# Replacing residues in a minibinder against a UrcA family protein

The target is a UrcA family protein from Pseudomonadota.

Target sequence: MKAWITALGLLLTQAGTAMAQTIAVPSDPRARYELVGKVRRDDGLVEITTRRQGPSGTSFARREADCRRRLLRYLGEGDTLEEARCPAPNPGRMSPLVDGSISGHIVRFACR

Starting binder sequence: DERERYRRILRALANFGPVEAVEYLRQQGVDLSRLDDPELREEFIDALTAAGVPPSEIARLLSA

All structures and outcomes here are computed predictions, not laboratory measurements.

## R7->V and F16->L

The predicted binding call for R7->V with F16->L is a large loss. In the starting binder, R7 in helix 1 rests against target S56, and loop residue F16 lies against target Y74 and E77. The variant cannot be placed reliably on the target, and either replacement could be responsible. The starting sequence remains the working design.

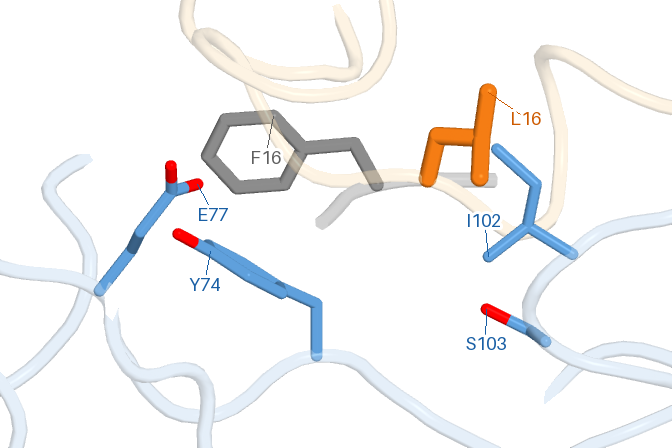
F16->L is shown near target Y74, E77, I102 and S103, with the old side chain gray, the new one orange and target residues blue. Only one of the repeated predictions is pictured each time, with dashes for its possible hydrogen bonds; only those that persist from model to model count as bonds in the text.

## A14->H

Much tighter binding is computed for A14->H. The alanine in helix 1 touches only target R52, whereas histidine keeps that contact, adds a hydrogen bond to R52 and reaches target I102. Its ring probably suits the site because it fills space and, when uncharged, can accept a hydrogen bond from arginine.

Nearby, binder N15 gains a hydrogen bond to target E77, while the backbone of binder R11 loses one to target S59. This variant becomes the working design.

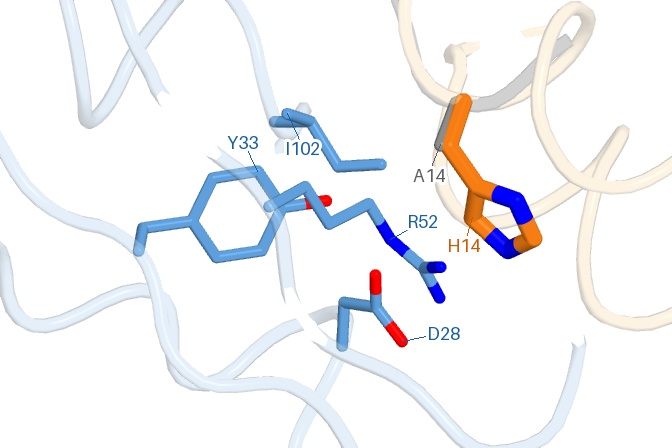
A14->H is shown with target D28, Y33, R52 and I102.

## H14->K and E20->Q

Together, H14->K and E20->Q seem to hurt predicted binding badly. Lysine forms a salt bridge with target D28, but gives up the hydrogen bond to target R52 and brings a positive charge close to that arginine. In helix 2, glutamine touches target Y74 as glutamate did, and the backbone of binder N15 gains a hydrogen bond to target R63. The lysine looks the likelier cause, although the pairing leaves that unproven. Neither replacement is kept.

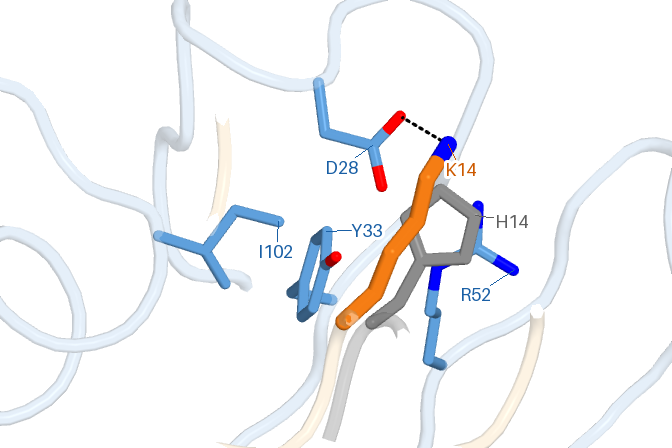
H14->K is shown with target D28, Y33, R52 and I102.

## L10->T

Introduced into the working design, L10->T produces a large loss in modelled binding. Leucine in helix 1 only grazes target S56, and threonine makes no lasting contact. The binder shifts, however, and its R11 leaves target S56 and G57 for E77 and G78. Threonine is less favorable in helices than leucine, so it may disturb how this helix sits. L10 stays.

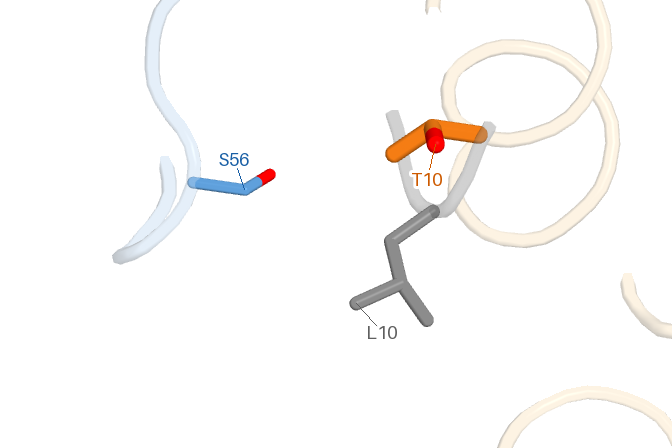
L10->T is shown beside target S56.

## R7->H and H14->Y

The variant with R7->H and H14->Y is predicted to be strongly affinity-reducing. Binder R7 now only brushes target S56, and histidine there holds no consistent contact. Tyrosine at position 14 lies against target D28 and R52, but lacks the hydrogen bond to R52 and the contact with I102. Binder N15 and F16 pick up contacts with target Y74, while N15 loses its hydrogen bond to target E77. The cost cannot be divided between the replacements, and both are dropped.

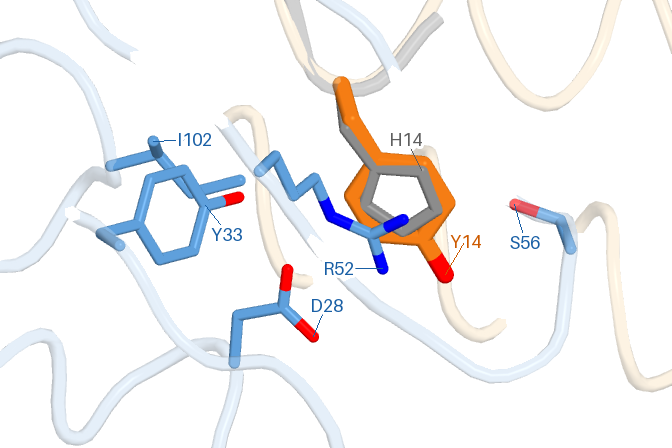
H14->Y is shown with target D28, Y33, R52, S56 and I102.

## L10->F and R11->P

Engineered into the working design, L10->F and R11->P are expected to loosen binding greatly. Binder L10 hardly meets the target, but R11 runs along target S56 to S59, hydrogen-bonds to the S56 backbone and forms a salt bridge with target D79. Proline offers neither that reach nor that charge, and it tends to break helices. This is a plausible cause, though the variant has no dependable bound structure and phenylalanine may contribute. Neither is carried forward.

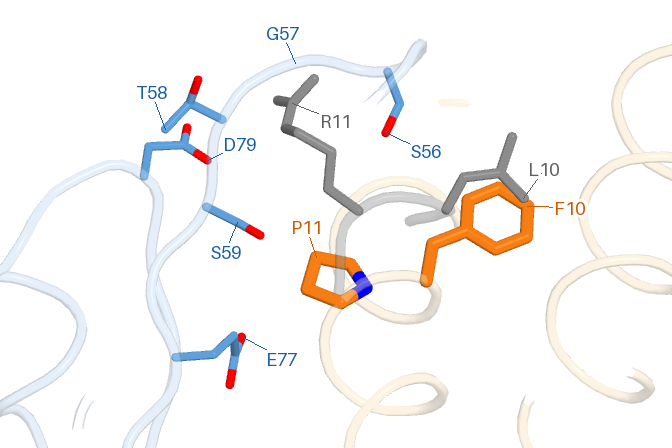
R11->P and L10->F are shown with target S56, G57, T58, S59, E77 and D79.

## A50->M

For A50->M, the computed call is a large loss of binding. Alanine in helix 3 sits against target I102, and their backbones share a hydrogen bond. Methionine preserves both interactions and also reaches target D28, while binder N15 loses its hydrogen bond to target E77. The longer side chain may crowd the site, but the contacts do not clearly explain so large a drop. A50 stays.

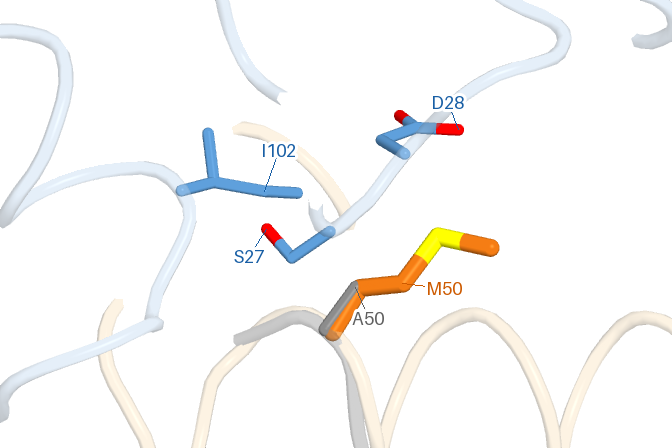
A50->M is shown with target S27, D28 and I102.

## R7->Y

Much weaker binding is computed for R7->Y, and the variant finds no reliable position on the target. The arginine's glancing contact with target S56 seems too small to account for this. Its charge or its contribution to helix 1 may matter more. The working design keeps R7.

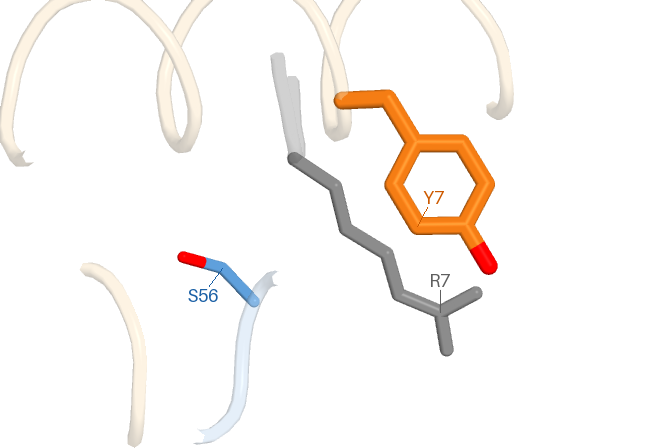
R7->Y is shown near target S56, with the variant laid onto the working design's pose.

## R8->K and N15->E

The pair R8->K and N15->E appears to damage predicted binding severely, leaving the bound arrangement uncertain. In helix 1, R8 only skims target D79, and lysine retains its charge. Binder N15 hydrogen-bonds to target S59 and E77 and rests against A61. Glutamate would remove a hydrogen bond donor and put a negative charge beside target E77, making it the stronger suspect, though it is not tested alone. Both replacements are discarded.

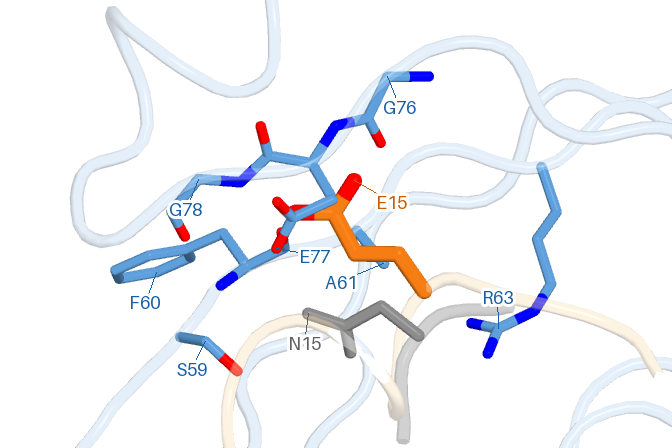
N15->E is overlaid on the working design's pose, near target S59, A61, R63 and E77.

## A12->R and H14->K

Placed in the working design, A12->R and H14->K produce a large predicted loss in binding. A12 in helix 1 makes only slight contact with target E77, and with no trustworthy placement for the variant, there is no evidence that arginine pairs with that acid. Lysine again removes the histidine that bonds to target R52, which may explain part of the loss. Neither replacement is kept.

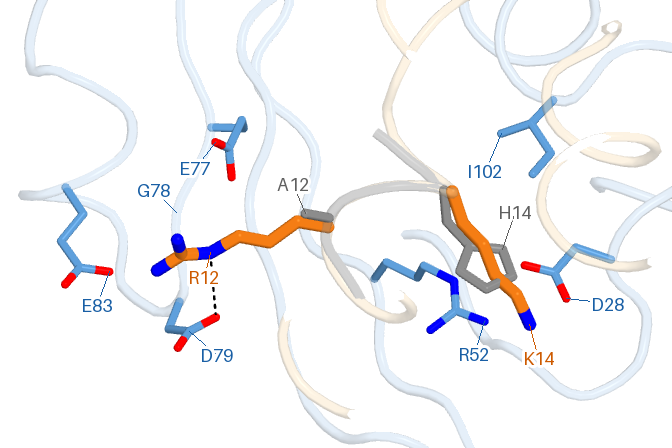
H14->K and A12->R are shown with target D28, R52, E77, D79 and I102.

## N15->G and A50->D

The prediction classes N15->G with A50->D as strongly affinity-reducing, and no convincing complex emerges. Glycine removes the side chain that bonds to target S59 and E77, and it may loosen helix 1. Aspartate puts a charge where alanine met the nonpolar target I102. Either could be costly, and the working design is unchanged.

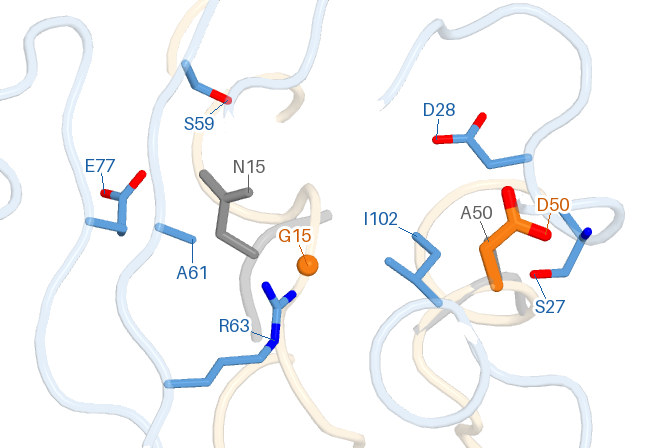
N15->G and A50->D are overlaid on the working design's pose, near target D28, S59, A61, E77 and I102.

## E20->D

Built into the working design, E20->D loosens modelled binding. Glutamate in helix 2 lies against target Y74, whereas aspartate, one carbon shorter, scarcely reaches it. Because the charge is the same, side chain length is the likely difference. E20 stays.

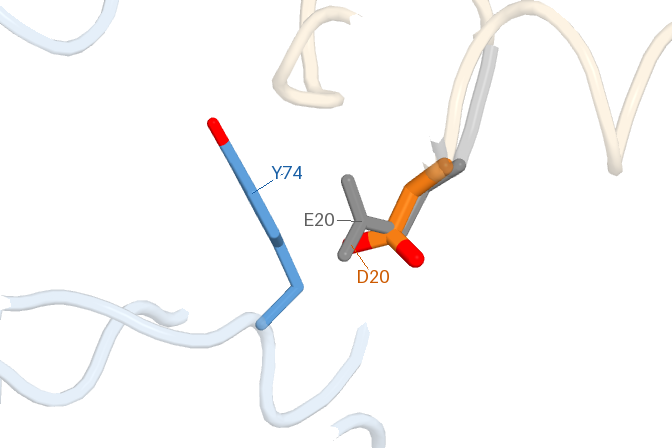
E20->D is shown beside target Y74.

## Y24->E and A51->V

The predicted binding call for Y24->E with A51->V is a gain. Position 24 in helix 2 has no persistent target contact with either side chain, and position 51 in helix 3 only brushes target S101 and I102 before and after. The contacts do not explain the improvement, and neither replacement can take the credit alone. Both join H14 in the working design.

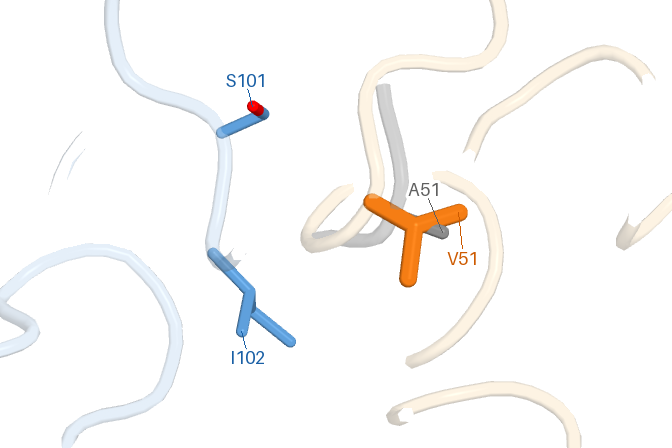
A51->V is shown with target S101 and I102.

## H14->Y

Weaker binding is computed for H14->Y on its own. Tyrosine still touches target R52 and I102 and adds D28, but the hydrogen bond to R52 disappears. Binder A50 also loses its backbone hydrogen bond to target I102, while binder R11 gains contact with target T58. Alanine, lysine and tyrosine all lack histidine's bond to R52, which suggests that this bond matters more than bulk. H14 is retained.

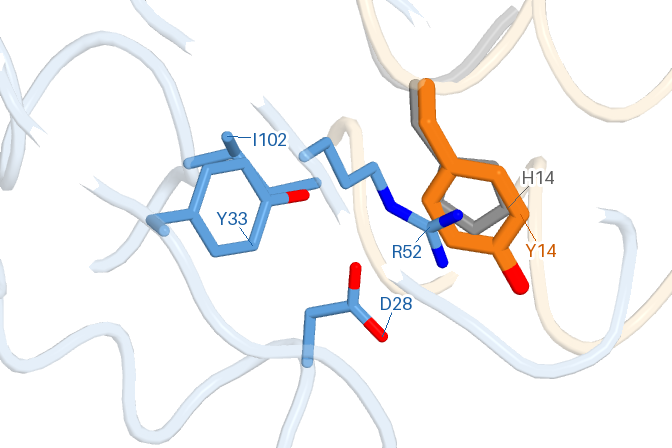
H14->Y is shown with target D28, Y33, R52 and I102.

## R11->F

R11->F seems to hurt predicted binding greatly. Phenylalanine covers target S56 to S59, but cannot reproduce arginine's hydrogen bond to the S56 backbone or its salt bridge with target D79. The binder shifts, its H14 loses the hydrogen bond to target R52, and its N15 loses the one to target E77. Arginine's polar contacts probably hold helix 1 in register, and R11 stays.

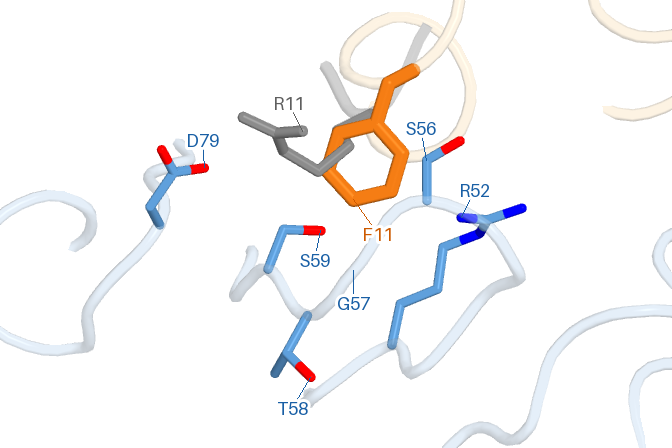
R11->F is shown with target R52, S56, G57, T58, S59 and D79.

## R8->Y

Introduced into the working design, R8->Y produces a loss in computed binding. Both side chains only graze target D79, though binder N15 loses its hydrogen bond to target E77. Removing a positive charge near these acidic residues may weaken a longer-range attraction. The replacement is not kept.

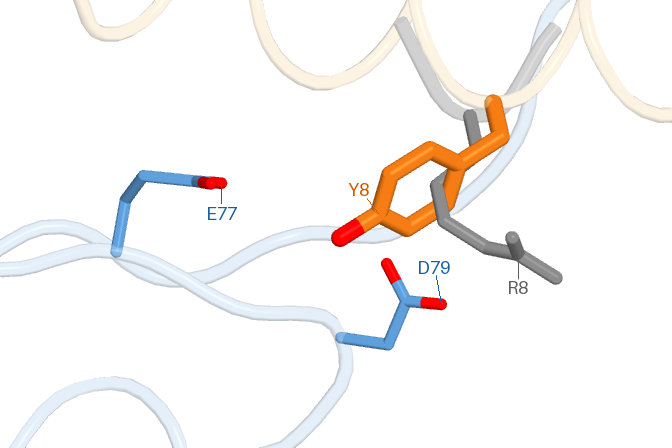
R8->Y is shown with target E77 and D79.

## R8->Y and E43->Y

Combining R8->Y with E43->Y is predicted to be strongly affinity-reducing, with no reliable bound arrangement. E43 in helix 3 forms a salt bridge with target R30, which tyrosine cannot make. Since R8->Y alone costs less in the same working design, E43->Y probably adds to the damage by removing that charge pair. Both are dropped.

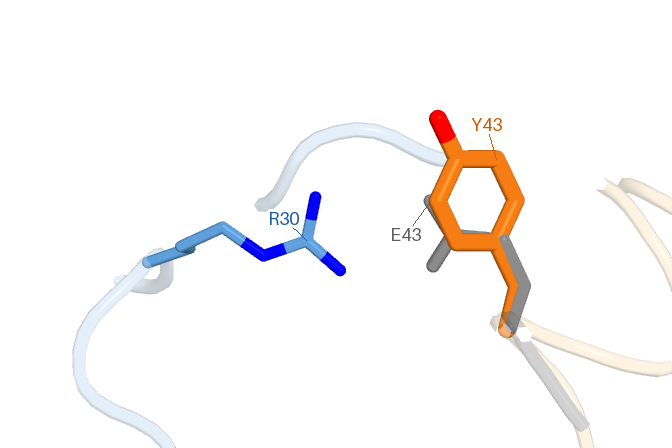
E43->Y is shown near target R30, with the variant laid onto the working design's pose.

## F16->L

Engineered into the working design, F16->L leaves predicted binding about the same. Phenylalanine in the loop rests on target E77, whereas leucine lightly touches target Y74, E77 and S103. Binder N15 loses its hydrogen bond to E77, so losing that bond alone is unlikely to explain other variants' losses. The result also points to R7->V as the problem in the first variant, although the surrounding sequence differs. The working design keeps F16.

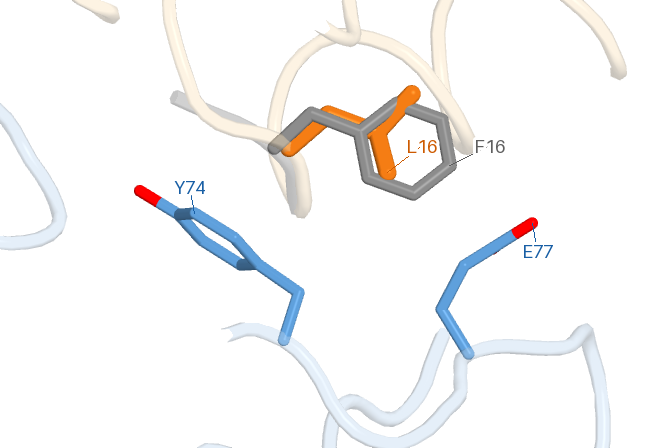
F16->L is shown with target Y74 and E77.

## N15->I

For N15->I, the modelled call is a large loss of binding. Isoleucine contacts target A61, Y74 and E77, and its backbone hydrogen-bonds to target R63 and S103, but asparagine's bonds to S59 and E77 are gone. Binder L10 settles against target S56, binder F16 moves from target E77 to Y74, and binder E20 bonds to target S95. These additions apparently cannot make up for a neutral polar side chain at this site. N15 stays.

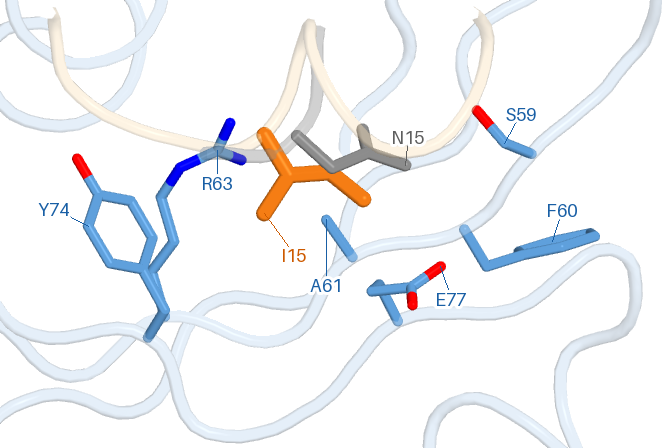
N15->I is shown with target S59, F60, A61, R63, Y74 and E77.

## The final design

The best design carries A14->H, Y24->E and A51->V. It is predicted to bind far better than the starting binder, and its interface is modelled with confidence.

Final binder sequence: DERERYRRILRALHNFGPVEAVEELRQQGVDLSRLDDPELREEFIDALTAVGVPPSEIARLLSA

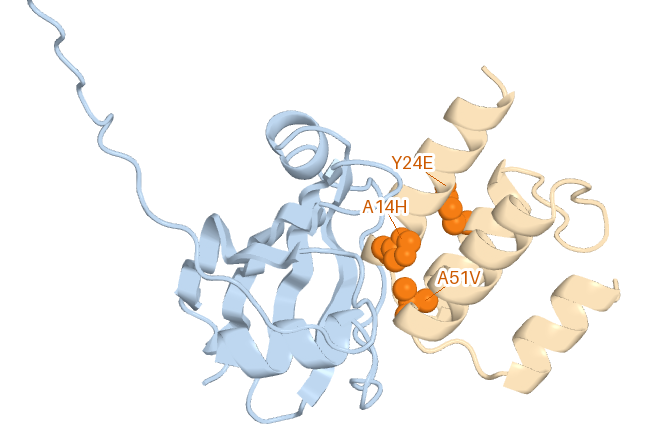
The final complex is shown with the target pale blue, the binder pale orange and the side chains that differ from the start as orange spheres.

## What this target wants from a binder

The predictions favor three polar side chains on helix 1 as the core of the interface. Position 11 calls for arginine, which lies along target S56, G57 and S59 and pairs with D79. Position 14 does best with histidine, which hydrogen-bonds to target R52 while touching I102. Position 15 favors asparagine, whose small neutral amide bonds to target S59 and E77.

Around this core, the backbone of binder G17 bonds to target Y74, and binder P18 rests on target V98, though neither is varied. The predictions prefer glutamate at binder position 20 to reach target Y74, a small alanine at 50 against target I102, and probably an acid at 43 opposite target R30. Binder position 16 accepts phenylalanine or leucine, and E24 and V51 are supported only as a pair.

The predictions argue against trading the core's hydrogen bonds for bulk, or enlarging binder position 50. Paired replacements also suggest avoiding a positive charge beside target R52 or a negative one beside target E77. Finally, they favor keeping binder R7, R8 and L10, where single replacements weaken computed binding even though these residues make little direct contact with the target.